# Side-chain changes in an antibody Fv against a DUF3791 protein

The surface covered by this antibody Fv was a mostly helical face of a DUF3791 domain-containing protein from Bacteroidales, where aromatic and aliphatic side chains lay alongside several acidic ones. All structures were computed, as was each change's effect on binding; nothing was measured.

Target sequence: MISDLLLWNKIGRIIVLLSEHLNISSERALGIFYESDTCERLHDPETGLYLMGDLYIVNDVIRELQDKMG

Starting Fv: VH: EVQLVQSGAEVKKPGSSVKVSCKASGGSASIPGVSWVRQAPGQGLEWMGGIFSPVDLINYAQKFQGRVTITADESTSTAYMELSSLRSEDTAVYYCARHQPSSGGGGPLVDSWGQGTLVTVSS VL: NFMLTQPHSVSESPGKTVTISCTRSSGSIGSKSLYWYQQRPGSAPTTVIYRGSYRPSGVPDRFSGSIDSSSNSASLTISGLKTEDEADYYCQSMDALTWVEVFGGGTKLTVL

Predicted complex (target, then binder):
Amino acid sequence: MISDLLLWNKIGRIIVLLSEHLNISSERALGIFYESDTCERLHDPETGLYLMGDLYIVNDVIRELQDKMG
Amino acid sequence: EVQLVQSGAEVKKPGSSVKVSCKASGGSASIPGVSWVRQAPGQGLEWMGGIFSPVDLINYAQKFQGRVTITADESTSTAYMELSSLRSEDTAVYYCARHQPSSGGGGPLVDSWGQGTLVTVSS
Amino acid sequence: NFMLTQPHSVSESPGKTVTISCTRSSGSIGSKSLYWYQQRPGSAPTTVIYRGSYRPSGVPDRFSGSIDSSSNSASLTISGLKTEDEADYYCQSMDALTWVEVFGGGTKLTVL
């Protein structure tokens, strides 16, 4: 189980990377992340997603967005 | 279990400023995400703004832009909200609310609210 | 931004079931950013539902949340009503484009 502090800092890094990869504001990146299924899976210890690297998580969010756009 | 303790009630004159503190204690006391919400007498909840400390991301509701300043001090686990140019309609209870990851899944939640700080603006 | 509209009040007898609605005025209502708070008189709010349908630890399973995309609304359902459930209930969502949090106007639940 990842500590709350470590998970919180990981989320901060994910938001910055997502903002950079999508060329959008950090405010919008935060909203996109919070609304994603990836966010749910990251918080679910049974998925093990929190063990994956930050870019893996960012790519998951991006794939999820691409899937929703068709 | 984390508790958010806010500074005490204040009586202010129109045109002055107020600064409310919100300190996290107990458990894993941290304030990575904090929203400030107010409630005027007999009214509903109104979001004022928030801070996401890991990336120093701060945003304000447009209604308060230019009058509100939200800051956090991670070393003391304390968030602050300062509201300037006070008017009588700013009389309200001011709450801080902490956003925290949920180890039970689902994502972030507001896991704790401060007890509220009554600010009364009167001449 | 958008508005969240709730009924001003609802009432129901102990043991019965009540549903409180929360309708979003523009843009699609999303479960991932939908929260419900309970506020008893004189007290700070507490979270009863987060991210559409999840319950924080300690919230009884008689509280449930749901989303209806066709009516662009969320619902808080409280079954087996108890007198202690008498409170104000607020829905809240975030505008993902701007990171602005929006509260509904609140619903006063009377248990009588």

Numbering runs sequentially along each chain and follows no antibody scheme. Binder residues are marked heavy or light, and all others belong to the target.

In the starting model, heavy CDR-H2 covered a hydrophobic stretch formed by Trp8, Gly12, Ile15, Val16 and Leu30, while CDR-H3 reached Tyr34, Cys39 and His43. The light chain met Leu30, Gly31 and Tyr34, along with the acidic Glu35, Asp37 and Glu40. Each mutant was made from the best design so far, called the parent, and compared with it.

## Light R51E

Light Arg51, in CDR-L2, hydrogen-bonded to the backbone of Tyr34. Judged against the parent, the R51E mutant's predicted hold on the target was far looser, and the change was dropped.

The complex could not be modelled reliably. Glutamate cannot donate arginine's hydrogen bond, and its charge was probably unwelcome near Glu40.

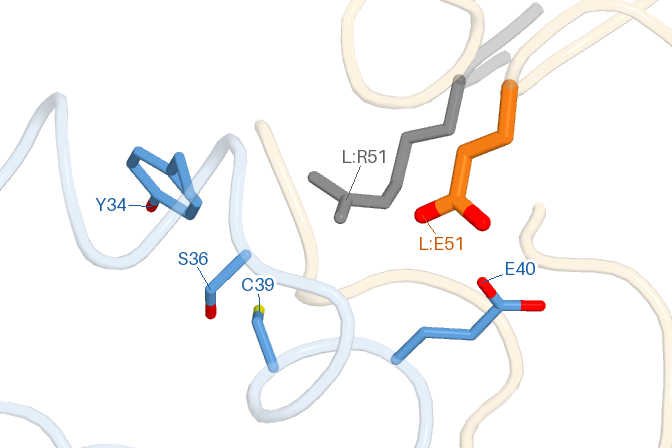
Light R51E is shown with the old side chain in gray, the new one in orange, and target Tyr34, Ser36, Cys39 and Glu40 in blue. Here and below, any dashes link polar atoms that lie close in one sampled model; the discussion ignores those that don't recur across predictions.

## Light A96L

Light Ala96, in CDR-L3, rested against Gly31 and Glu35. With leucine there, predicted binding went down, so alanine stayed.

No dependable structure emerged. A methyl group can sit very close to a helix at a glycine, and leucine may have needed more room than this spot offered.

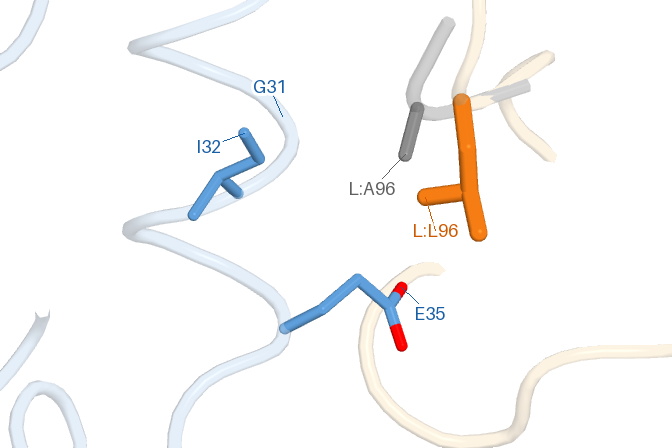
Light A96L is shown with target Gly31, Ile32 and Glu35.

## Heavy F52Y/G106L

Heavy Phe52, in CDR-H2, lay among Trp8, Gly12, Ile15 and Leu30, while heavy Gly106, in CDR-H3, only grazed Glu40 and His43. Given F52Y/G106L, computed binding dropped, and the parent was retained.

The mutant's placement was uncertain. Burying a hydroxyl among hydrophobic groups could have been costly, as could losing a flexible loop glycine.

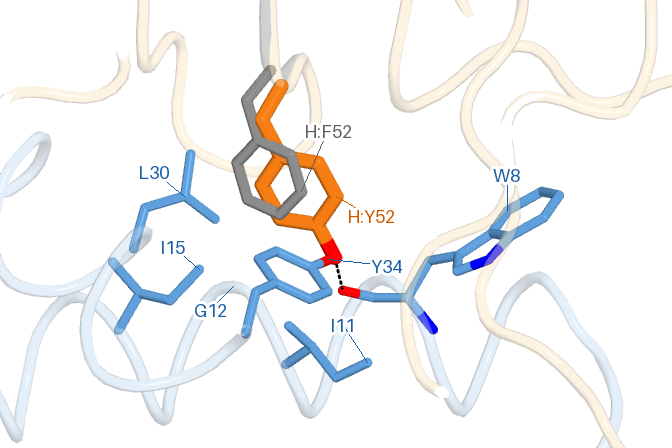
Heavy F52Y is shown with target Trp8, Ile11, Gly12, Ile15, Leu30 and Tyr34.

## Heavy F52D/light Y54F

This mutant put aspartate in heavy Phe52's hydrophobic site and removed the hydroxyl from light Tyr54, a CDR-L2 residue hydrogen-bonded to Glu40. Its modelled hold was far looser than the parent's, and neither change was kept.

There was no trustworthy pose to inspect. Stripping water from a carboxylate in a nonpolar site was a likely penalty, although losing the hydroxyl may also have mattered.

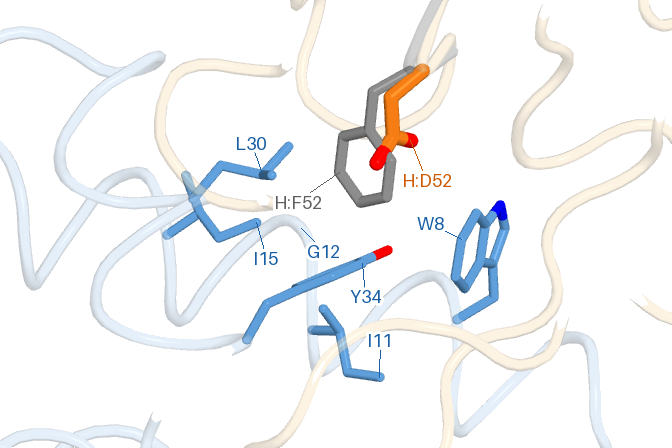
Heavy F52D, laid onto the parent's pose, is shown with target Trp8, Ile11, Gly12, Ile15, Leu30 and Tyr34.

## Heavy G106K/P108F

In CDR-H3, heavy Gly106 skimmed Glu40 and His43, and heavy Pro108 sat against Tyr34, Cys39 and His43. With G106K/P108F, predicted binding stayed put, and the parent remained.

The lysine formed a salt bridge with Asp44, and the phenylalanine met the target's Ile11, Phe33, Tyr34 and Cys39. Contacts shifted elsewhere too, with heavy Phe52 leaving Trp8 and Gly12, so gains and losses may have cancelled.

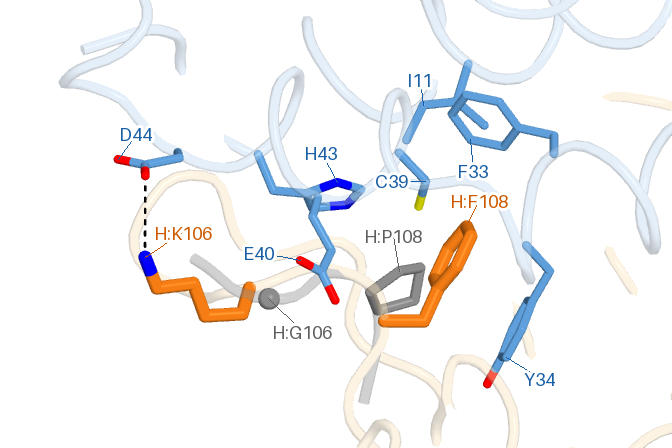
Heavy G106K/P108F is shown with target Ile11, Phe33, Tyr34, Cys39, Glu40, His43 and Asp44.

## Heavy G33F/light G30S

Neither heavy Gly33, in CDR-H1, nor light Gly30, in CDR-L1, touched the target consistently. Given phenylalanine and serine in their respective places, predicted binding rose sharply. This mutant became the parent, carrying both changes forward.

The new ring settled against Trp8 and Tyr34, whereas the serine only brushed Glu35. Heavy Asn59 also reached Glu27, heavy Pro101 reached His43, and light Ser33 reached Glu35. Filling a gap beside two aromatic residues was a plausible source of the gain, but neither change was tested alone.

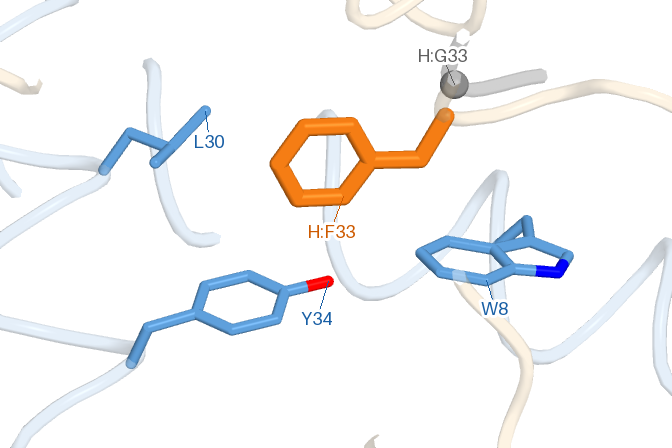
Heavy G33F is shown with target Trp8, Leu30 and Tyr34.

## Heavy Q100H/light R51F

Heavy Gln100, in CDR-H3, hydrogen-bonded to Asp4 and Trp8, and light Arg51 to the backbone of Tyr34 and Ser36. With histidine and phenylalanine replacing them, the computed hold was looser than the new parent's, and both were discarded.

The histidine kept a bond to Asp4 but none to Trp8. The phenylalanine leaned on Glu40 and offered the backbone no donor. Lost hydrogen bonds at either position could have explained the decline.

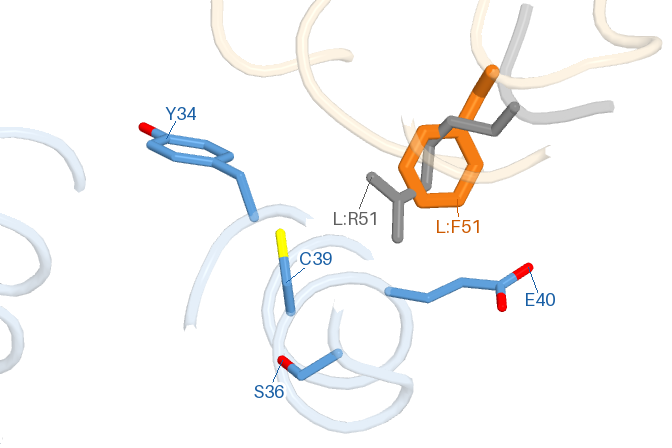
Light R51F is shown with target Tyr34, Ser36, Cys39 and Glu40.

## Light M94S

Light Met94, in CDR-L3, lay against Leu30. Predicted binding went down with M94S, so methionine stayed.

Serine made no lasting contact with the target. It was probably too short and polar to replace methionine's cover over the leucine.

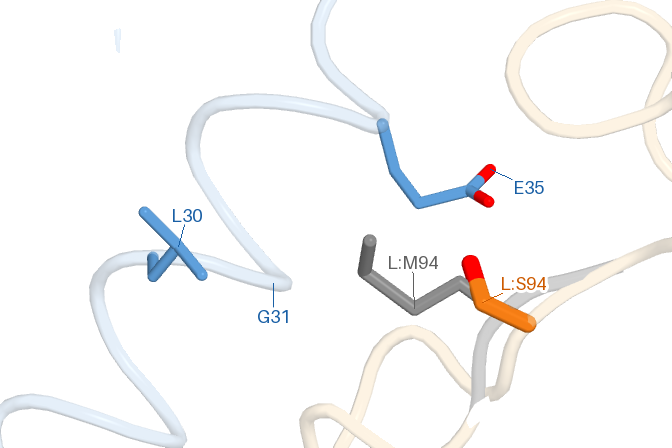
Light M94S is shown with target Leu30, Gly31 and Glu35.

## Light T98S

Light Thr98, also in CDR-L3, made only glancing contact with Glu27. Given T98S, modelled binding stayed level, and the change was not adopted.

Serine touched Glu27 just as lightly, suggesting that threonine's extra methyl group did little at this edge of the interface.

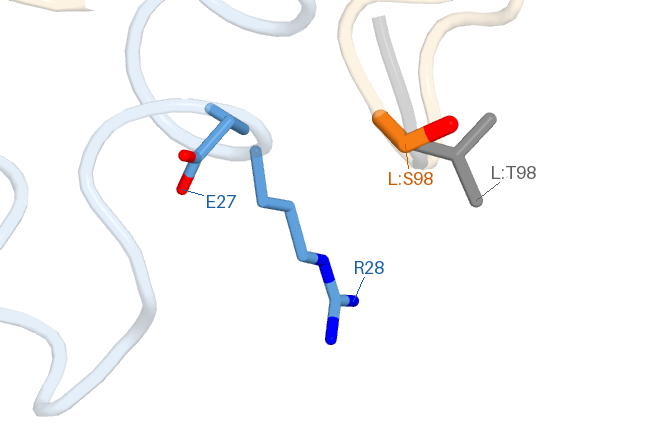
Light T98S is shown with target Glu27 and Arg28.

## Heavy P108I

Heavy Pro108 still contacted Tyr34, Cys39 and His43. The P108I mutant's predicted hold was neither firmer nor looser than the parent's, and proline was retained.

Isoleucine preserved those contacts and added Trp8, while heavy Gln100 lost its bond to Trp8 and heavy Pro101 left Leu7. Together with the earlier phenylalanine, this suggested a site that accepted various hydrophobic shapes without rewarding extra bulk.

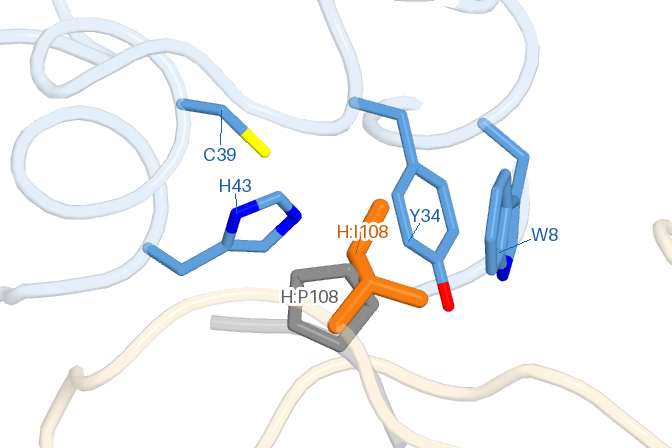
Heavy P108I is shown with target Trp8, Tyr34, Cys39 and His43.

## Heavy F33T/I58H

Heavy Phe33 lay against Trp8 and Tyr34, while heavy Ile58, in CDR-H2, scarcely reached Glu27. With F33T/I58H, computed binding went down, and the parent stood.

Threonine touched and hydrogen-bonded to Trp8 but missed Tyr34, and the histidine remained peripheral. The new bond probably did not repay the lost aromatic surface, though an effect of I58H could not be excluded.

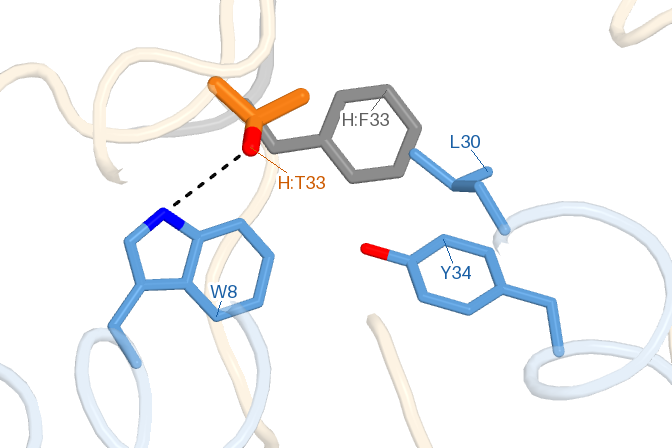
Heavy F33T is shown with target Trp8, Leu30 and Tyr34.

## Heavy F33T/L57Y

Here the same threonine was paired with tyrosine at heavy Leu57, a CDR-H2 residue nestled against Ser26, Glu27 and Leu30. Given both changes, predicted binding dropped steeply, and neither was kept.

The threonine touched only Trp8 and the tyrosine only Glu27. Nearby, heavy Phe52 lost Gly12, heavy Pro54 lost Trp8, and heavy Asn59 lost Glu27. The bulky tyrosine may have displaced CDR-H2, compounding the loss of the heavy Phe33 ring.

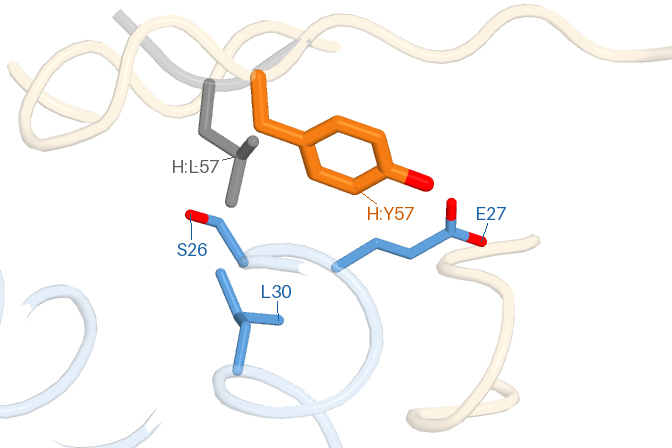
Heavy L57Y is shown with target Ser26, Glu27 and Leu30.

## Light A96Y

Light Ala96, facing Gly31 and Glu35, was changed to tyrosine. Against the parent, the modelled hold was looser, so alanine remained.

Tyrosine touched the same residues, but light Trp99 came away from Leu30 and light Ser33 from Glu35. As with leucine, a larger side chain probably crowded a close approach to the helix.

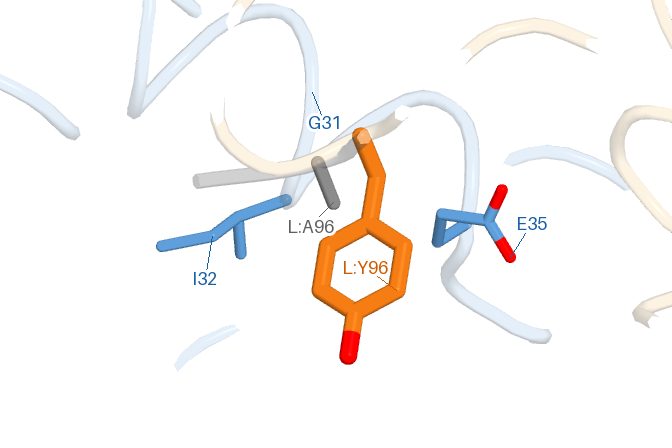
Light A96Y is shown with target Gly31, Ile32 and Glu35.

## Heavy F33R/light A96G

Arginine replaced heavy Phe33 beside Trp8 and Tyr34, and glycine replaced light Ala96 beside Gly31 and Glu35. Predicted binding went down, and the pair was set aside.

Arginine still reached both aromatic residues, while glycine only grazed Gly31, Ile32 and Glu35. A flexible, charged side chain may have been a poor substitute for the ring, or the missing methyl may have left a gap.

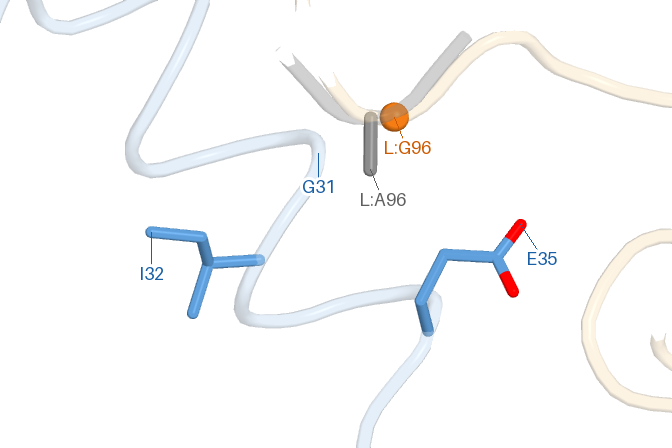
Light A96G is shown with target Gly31, Ile32 and Glu35.

## Heavy V55I

Heavy Val55, in CDR-H2, sat on Gly12 and Val16. Given V55I, computed binding rose, and this mutant became the parent.

Isoleucine kept both contacts and extended to Ile15. It retains valine's branched shape with one more carbon, which probably buried more of the hydrophobic helix face without disturbing the loop.

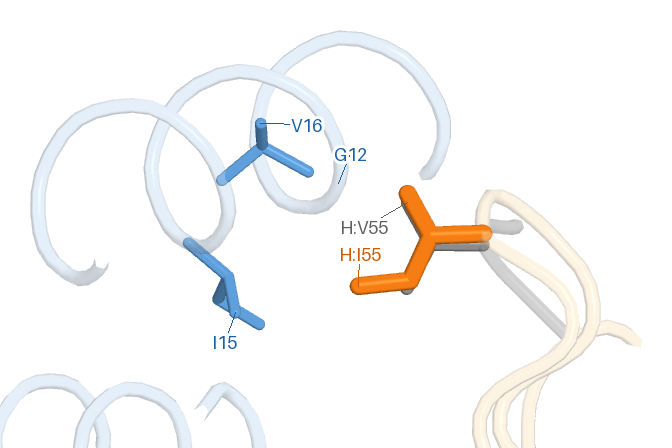
Heavy V55I is shown with target Gly12, Ile15 and Val16.

## Heavy F52Y/light Y54K

Heavy Phe52 now contacted Trp8, Ile11, Gly12, Ile15 and Leu30, and light Tyr54 hydrogen-bonded to Glu40. With tyrosine and lysine in their respective places, the predicted hold was looser than the parent's, and both were dropped.

The new tyrosine bonded to the backbone of Trp8 but lost Ile15. The lysine hardly reached Glu40, despite their opposite charges. Poorer hydrophobic packing would fit the earlier F52Y mutant too, although the lost Glu40 bond could have contributed.

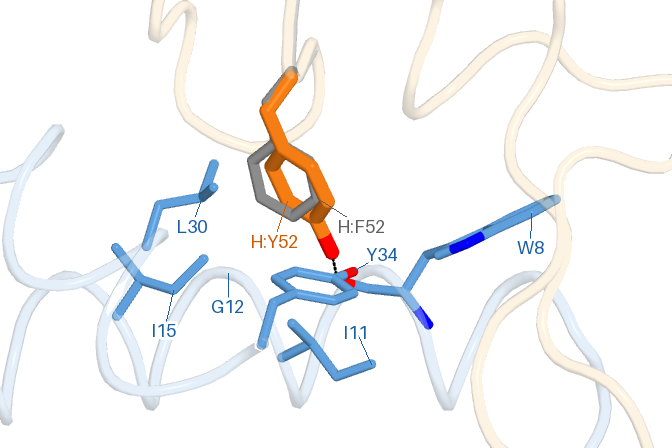
Heavy F52Y is shown with target Trp8, Ile11, Gly12, Ile15, Leu30 and Tyr34.

## Light L97G/W99F

In CDR-L3, light Leu97 brushed Arg28, and light Trp99 covered Glu27 and Leu30. With L97G/W99F, modelled binding went down, leaving the parent in place.

Both replacements kept those contacts, but light Met94 lost Leu30 and heavy Asn59 lost Glu27. A smaller ring or a more flexible loop may have given these neighbours less support.

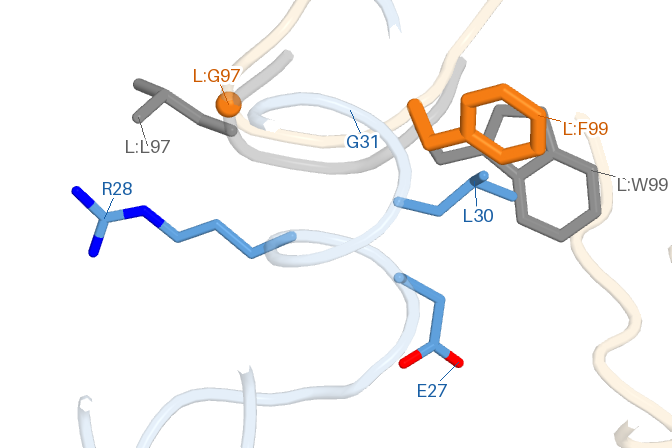
Light L97G/W99F is shown with target Glu27, Arg28, Leu30 and Gly31.

## Light W99F

This mutant changed only light Trp99, over Glu27 and Leu30. Given phenylalanine alone, predicted binding dropped, so tryptophan stayed.

The smaller ring touched Gly31 and Tyr34 as well as Glu27 and Leu30, so its own contacts did not explain the result. Light Met94 again lost Leu30, and heavy Phe52 lost Ile11, hinting that tryptophan helped position the surrounding side chains.

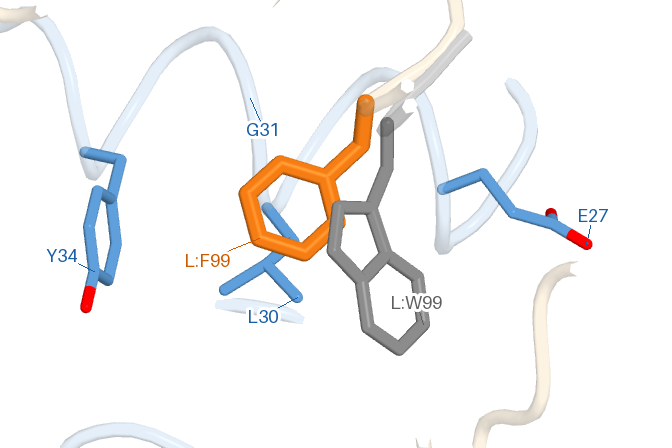
Light W99F is shown with target Glu27, Leu30, Gly31 and Tyr34.

## The resulting Fv and the target's preferences

The best design carried heavy G33F/V55I and light G30S. Its interface was modelled with confidence, and its predicted binding was far better than that of the starting Fv.

Final Fv: VH: EVQLVQSGAEVKKPGSSVKVSCKASGGSASIPFVSWVRQAPGQGLEWMGGIFSPIDLINYAQKFQGRVTITADESTSTAYMELSSLRSEDTAVYYCARHQPSSGGGGPLVDSWGQGTLVTVSS VL: NFMLTQPHSVSESPGKTVTISCTRSSGSISSKSLYWYQQRPGSAPTTVIYRGSYRPSGVPDRFSGSIDSSSNSASLTISGLKTEDEADYYCQSMDALTWVEVFGGGTKLTVL

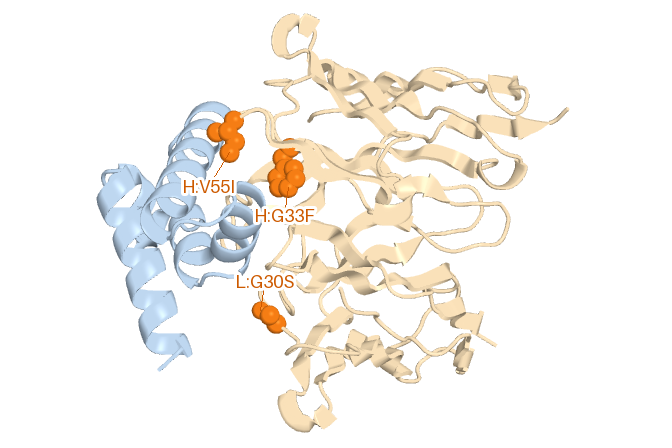
The whole final complex is shown with the target in pale blue, the binder in pale orange, and the side chains of heavy G33F/V55I and light G30S as orange spheres.

The predictions favored a closely fitted hydrophobic cover over Trp8, Ile15, Leu30 and Tyr34. The heavy chain supplied phenylalanines at 33 and 52, isoleucine at 55 and leucine at 57, although only position 55 among these was varied alone. The light chain completed the cover with a long methionine at 94, a broad tryptophan at 99 and a small alanine at 96, opposite Gly31.

Along the acidic edge, the favored design offered hydrogen-bond donors and positive charge. Light Arg51 met the backbone of Tyr34 and Ser36, light Tyr54 met Glu40, and light Lys32, which was never varied, formed salt bridges with Asp37 and Glu40. Heavy 108 tolerated other hydrophobic residues, and light 98 tolerated serine.

The predictions argued against an acid at light 51, bulk at light 96, and smaller side chains at light 94 or 99. Less directly, the paired changes argued against polar or charged groups at heavy 33 and 52 and a large ring at heavy 57.